# Side-chain swaps in a minibinder against a PadR regulator

The starting design is a helical minibinder of 64 residues, and the modelling cannot say with confidence how it sits on its target. That target is the transcription regulator PadR N-terminal domain-containing protein, and the sequence shown may be one domain of it.

Target: MKEKTIQDIFDVSQTFASGKRLLLLFILHDEPMGYTMITKYFERVGVPIGSSEVYKHLKQLLDGGFITKKGNSYLLTLRGLKAVESTLEIVDTPPTIPELRLSFEGRQKAR

Starting design: MSPIGAILWVIAHFKRNRPRSGREFRRVEREVLERFAGSPVEEAAKLMIRILRKIHRRRYGPSQ

Co-folded model of the target and the binder:
Amino acid sequence: MKEKTIQDIFDVSQTFASGKRLLLLFILHDEPMGYTMITKYFERVGVPIGSSEVYKHLKQLLDGGFITKKGNSYLLTLRGLKAVESTLEIVDTPPTIPELRLSFEGRQKAR
Amino acid sequence: MSPIGAILWVIAHFKRNRPRSGREFRRVEREVLERFAGSPVEEAAKLMIRILRKIHRRRYGPSQ
Repeated sequence: MKEKTIQDIFDVSQTFASGKRLLLLFILHDEPMGYTMITKYFERVGVPIGSSEVYKHLKQLLDGGFITKKGNSYLLTLRGLKAVESTLEIVDTPPTIPELRLSFEGRQKAR
Repeated sequence: MSPIGAILWVIAHFKRNRPRSGREFRRVEREVLERFAGSPVEEAAKLMIRILRKIHRRRYGPSQ
């Protein structure tokens, strides 16, 4: 596994390590916005967050390539969009054994 | 219920109901809005609805 691929895996892992960092991705999915509006948005949704904490999450998302800054606003990159969508897919996936492991008999066609 | 709990509930509700049209989306959305009306976590639920609406529109088109 190449060093860059390992770093990318680590960056994805770091994104999932904080519920507030994932929420920040969700907020920026709603609309691009600047630091002050991000802070107000956290207050509006009822999740307390410190100003230095917001800055640290933004830096981590920037370094991981999940967001970019344009002027005074932050916006999702394609990687950031996929992170939001993948998180939603994972959350909705049941923690059950895949059906292929539970049944070897064809339920649709005789196999 | 916490704001993160409300977000997770909304995700689960939309996945359970799996709306495939704009009409179905508005019905499921209404159920969520009624569930959280006046709640301290109403804004968190609304955020999640807006995220899911954008995803739904990309998947099924803007006037479904």

Every structure and binding outcome here is computed, and none is measured. Each step makes one swap in the binder, working from the best design so far, and is judged against that design.

## Step 1: I4F

In your opinion, does I4F push the binder's predicted affinity up or down?

Result: Up. With Ile4 in its first helix, the binder has no reliable placement, whereas Phe4 rests against the target's Gly19, Leu23 and Val47. Glycine has no side chain, so it probably leaves room for a broad ring beside the nonpolar leucine and valine. The swap is carried forward.

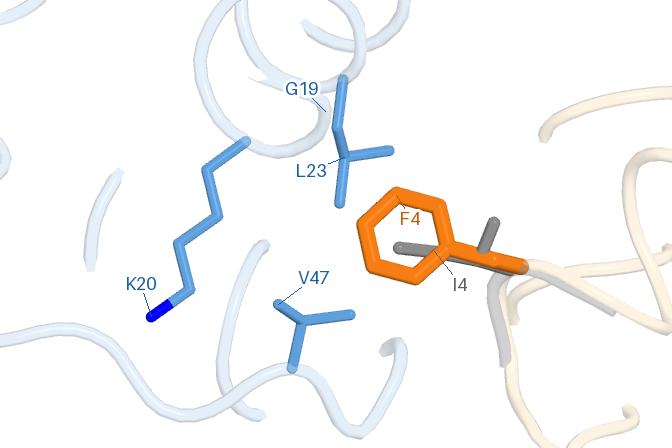
I4F with the old side chain in gray, the new one in orange, and the target's Gly19, Lys20, Leu23 and Val47 in blue. Throughout, dashed lines are the polar contacts of just the one model drawn; the description keeps to bonds found in a majority of the models.

## Step 2: I11W

Does I11W improve predicted binding to the target?

Result: No, it is roughly neutral. Ile11, also in the binder's first helix, lies against the target's Leu88 and Val91. Tryptophan keeps those contacts and reaches Asp92, but the extra bulk seems to add little. Ile11 stays.

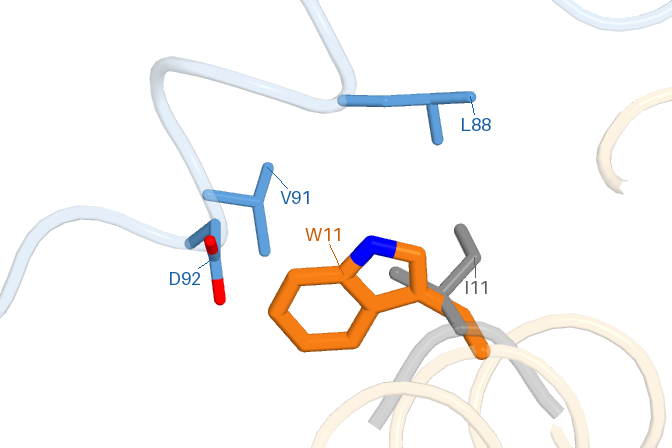
I11W beside the target's Leu88, Val91 and Asp92.

## Step 3: K15Y

Does K15Y compromise modelled recognition of the target?

Result: Yes, severely. Lys15, a turn further along the binder's helix, touches the target's Asp92 and forms a salt bridge with it. With tyrosine there, the binder can no longer be placed reliably. The lost positive charge, the bulky ring or both may be responsible, and the swap is dropped.

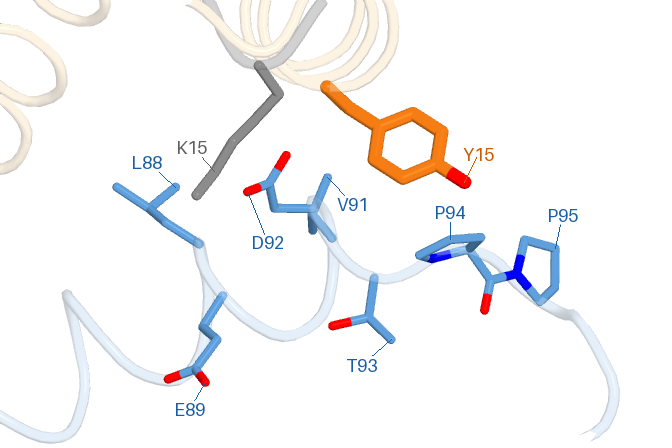
K15Y with target residues including Leu88, Val91, Asp92 and Thr93.

## Step 4: K15Q

Is the K15Q variant expected to hold the target more tightly?

Result: Seemingly not; its predicted grip loosens. Glutamine still touches the target's Asp92 and also meets Val91, but it cannot make lysine's salt bridge. Both uncharged replacements fare worse, which suggests that the charge matters. The binder keeps Lys15.

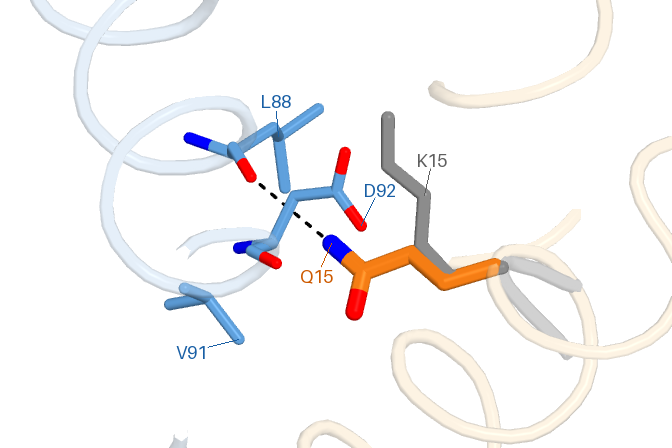
K15Q beside the target's Leu88, Val91 and Asp92.

## Step 5: I51V

Does I51V weaken computed binding?

Result: No, it is predicted to strengthen it. In the binder's third helix, Val51 meets the target's Phe26 and His29 just as Ile51 does, and the binder's Met48 now reaches Phe26 too. Trimming one carbon may let this helix settle more snugly against the target's ring. Val51 is carried forward with Phe4.

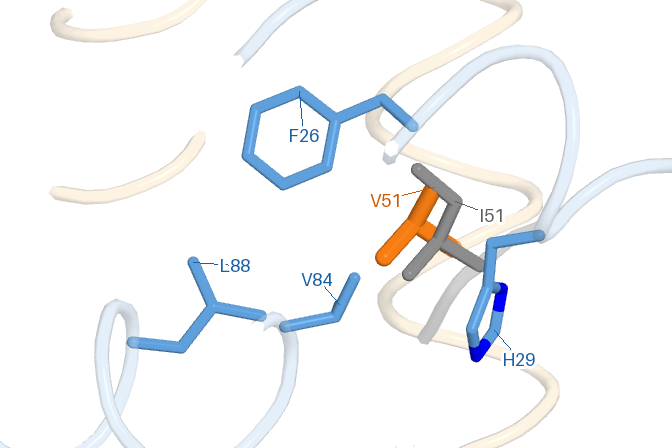
I51V with the target's Phe26, His29, Val84 and Leu88.

## Step 6: L52H

Is the L52H variant predicted to bind more tightly than the best design so far?

Result: Yes, more tightly in the model. Leu52, in the binder's third helix, only grazes the target's Leu88, while His52 makes fuller contact. Elsewhere, the binder's Arg18 loses a salt bridge to the target's Asp92, and the binder's Met48 loses touch with Leu88. A flat, partly polar ring may suit this spot, though these mixed changes do not fully explain the gain. His52 is carried forward.

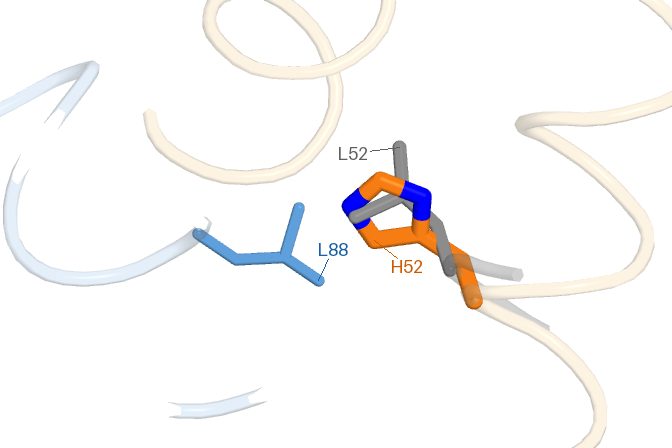
L52H beside the target's Leu88.

## Step 7: F4V

Which way would you expect F4V to move the predicted affinity?

Result: Down, and by a lot. The binder's Phe4 spans the target's Gly19, Leu23 and Val47, but valine makes no lasting contact with the target. Being nonpolar is apparently not enough without the reach. Phe4 stays.

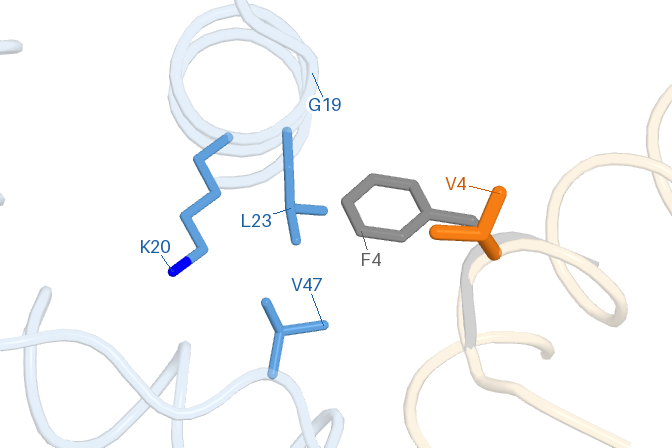
F4V with the target's Gly19, Lys20, Leu23 and Val47.

## Step 8: I11K

Does I11K improve binding in the model?

Result: No, it makes predicted binding far worse. Lysine touches the target's Leu88 and Val91 as isoleucine does, and the binder's Pro3 even gains contact with the target's Val45. The contacts alone do not explain the drop. A likely cost is holding a charge against a nonpolar surface, partly away from water. Ile11 is kept.

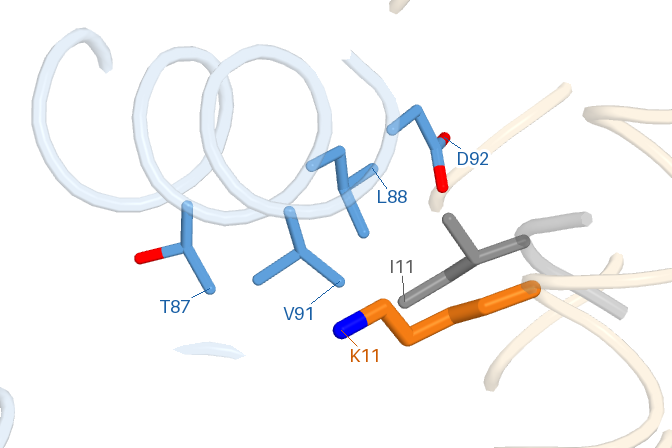
I11K with the target's Thr87, Leu88, Val91 and Asp92.

## Step 9: V51N

Is V51N predicted to compromise recognition of the target?

Result: Yes, badly. The binder's Val51 nestles against the target's Phe26 and His29, while the asparagine variant has no dependable placement. Asparagine is fairly close to valine in size, so its polar amide is the more likely problem. Val51 remains.

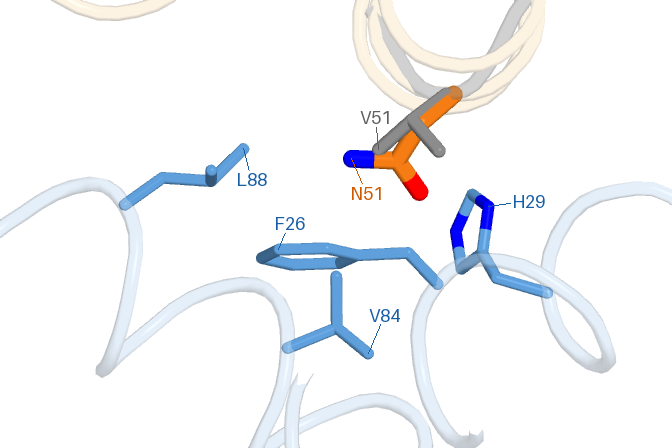
V51N with the target's Phe26, His29, Val84 and Leu88.

## Step 10: I55N

Does the modelled I55N variant hold on to the target more tightly?

Result: Seemingly not; its predicted grip loosens greatly. Ile55, in the binder's third helix, leans on the target's Glu85, and with asparagine the binder's position becomes uncertain. Isoleucine may cover the nonpolar stem of the glutamate, and asparagine is also a poorer helix former. The swap is discarded.

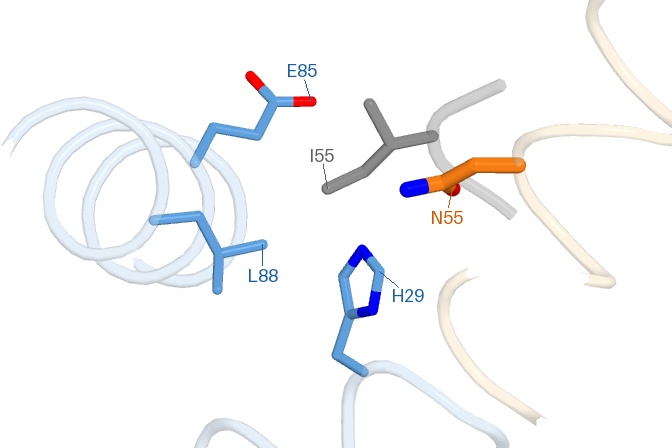
I55N with the target's His29, Glu85 and Leu88.

## Step 11: A37R

Does A37R weaken predicted binding?

Result: No, modelled binding looks unaffected. Position 37 lies in a binder loop, where neither alanine nor arginine touches the target consistently. That probably explains why so large a change in size and charge is tolerated. Ala37 stays.

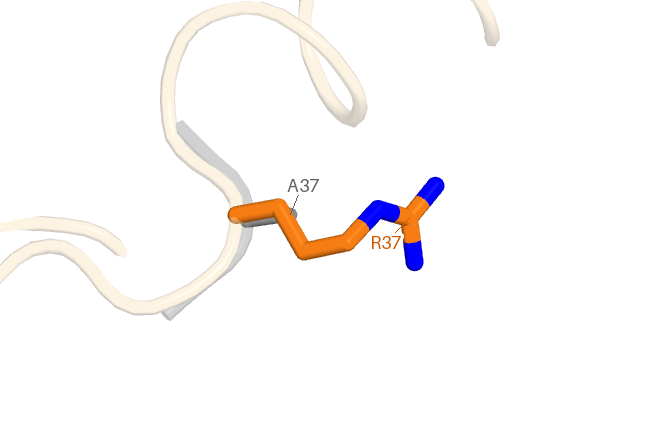
A37R, with no target residue near enough to be drawn.

## Step 12: F4E

Is the F4E variant expected to bind more tightly than the best design so far?

Result: No, it is predicted to bind far less tightly. The binder sits differently, with Glu4 against the target's Leu75 and Thr77 instead of Gly19, Leu23 and Val47. A negative charge probably suits the original nonpolar patch poorly. Phe4 is retained.

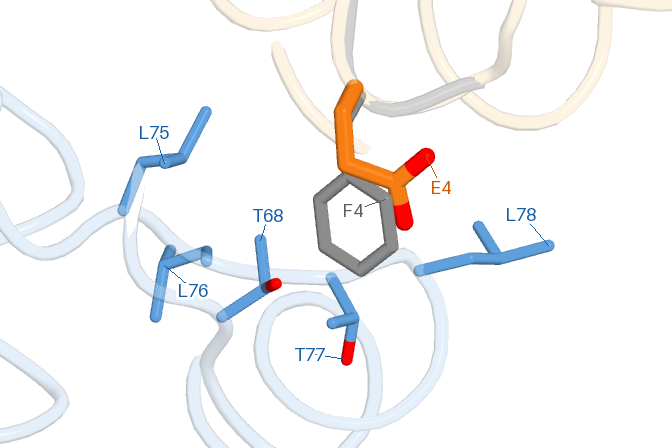
F4E with the target's Thr68, Leu75, Leu76, Thr77 and Leu78.

## Step 13: I11R

Would you say I11R pushes the computed affinity up or down?

Result: Sharply down. Arginine keeps isoleucine's contacts with the target's Leu88 and Val91 and adds a hydrogen bond to the backbone of Thr87. Since bulky tryptophan is tolerated here and lysine is not, charge is a likelier cause than size. The new bond apparently cannot offset it, and the binder keeps Ile11.

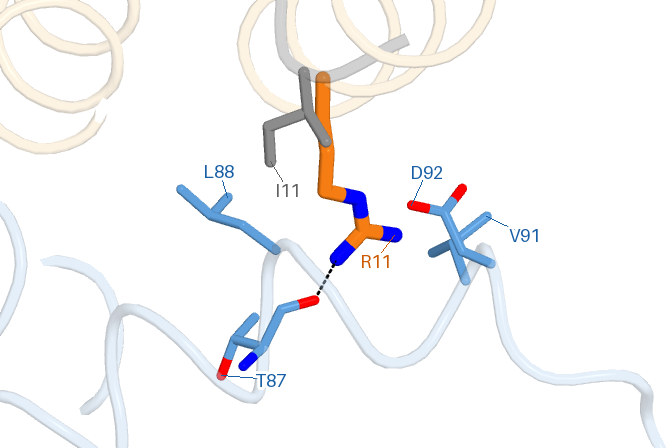
I11R with the target's Thr87, Leu88, Val91 and Asp92.

## Step 14: F4Y

Is F4Y predicted to improve binding?

Result: No, it makes little difference. Tyrosine keeps contact with the target's Gly19 and Val47 but not Leu23, while the binder's Pro3 picks up the target's Val45. Set beside isoleucine, valine and glutamate, this suggests that an aromatic ring is what counts at position 4. Phe4 stays.

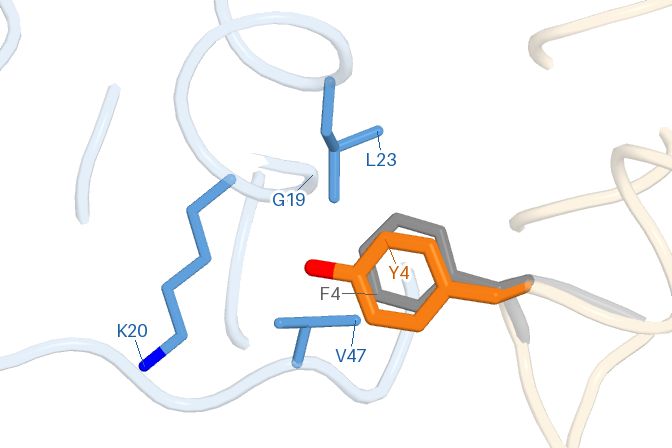
F4Y with the target's Gly19, Lys20, Leu23 and Val47.

## Step 15: P3Y

Does P3Y compromise recognition in the model?

Result: Yes, predicted recognition suffers heavily. Pro3, at the start of the binder's first helix, sits against the target's loop residues Gly46 and Val47. Tyr3 instead meets Leu23 and Val47, and the binder's Phe4 loses both of them. The new ring seems to crowd its neighbour off the patch, so Pro3 is kept.

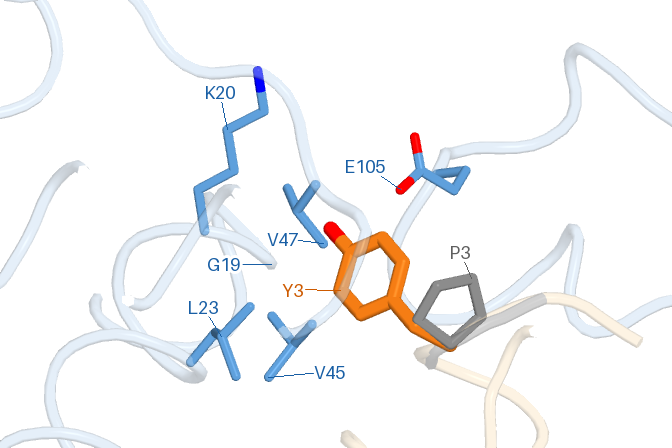
P3Y with target residues including Gly19, Leu23, Val45 and Val47.

## Step 16: M48Y

Is the M48Y variant predicted to grip the target more tightly?

Result: Seemingly not; its modelled grip is much looser. Met48, in the binder's third helix, lies against the target's Phe26, whereas the tyrosine variant cannot be positioned with confidence. Flexible methionine may fit a space that a rigid, wider ring cannot. Met48 remains.

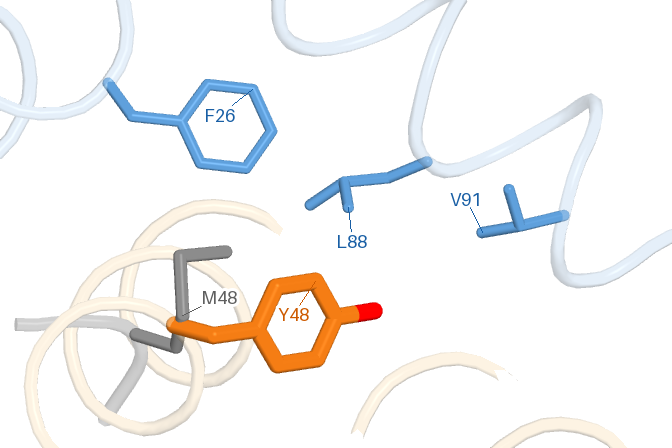
M48Y with the target's Phe26, Leu88 and Val91.

## What does this target want from a binder?

The best design overall is I4F/I51V/L52H. It ranks far above the start, and its interface is predicted with confidence.

Final design: MSPFGAILWVIAHFKRNRPRSGREFRRVEREVLERFAGSPVEEAAKLMIRVHRKIHRRRYGPSQ

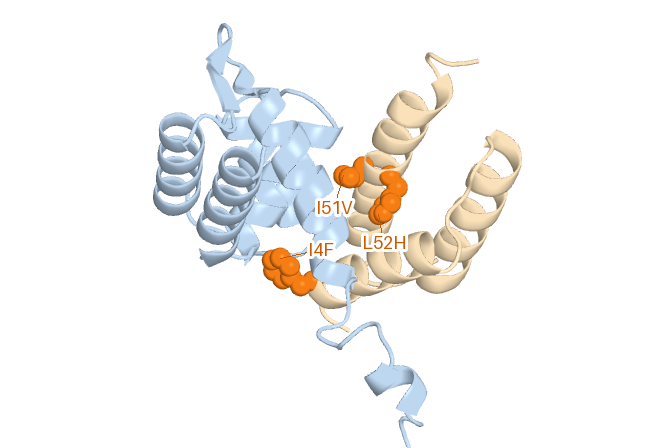
The final complex, with the target in pale blue, the binder in pale orange and the side chains changed by I4F/I51V/L52H as orange spheres.

On the binder's first helix, the predictions favor an aromatic ring at position 4 for the target's Gly19, Leu23 and Val47, with compact Pro3 beside it. Position 11 does best with an uncharged, hydrophobic side chain facing the target's Leu88 and Val91. Lysine is preferred at 15, next to the target's Asp92, although the final model shows contact there without a salt bridge.

On the third helix, they favor flexible Met48 and small, nonpolar Val51 against the target's Phe26, with His52 against its Leu88 and Ile55 against its Glu85. Other binder residues share the interface but are untested by swaps. Leu47 lies among the target's Phe26, Ile27, Asp30 and Tyr41, and Lys54 hydrogen-bonds to the target's backbone at His29 and Asp30. The binder's Glu43, Arg50 and Arg58 form salt bridges with the target's Arg44, Asp30 and Glu85, respectively.

The predictions argue against a small or acidic side chain at binder position 4, a positive charge at 11, an uncharged replacement at 15, asparagine at 51 or 55, and tyrosine at 3 or 48. Overall, they favor nonpolar side chains sized to fit the target's nonpolar patches, with charges placed where an opposite charge can meet them.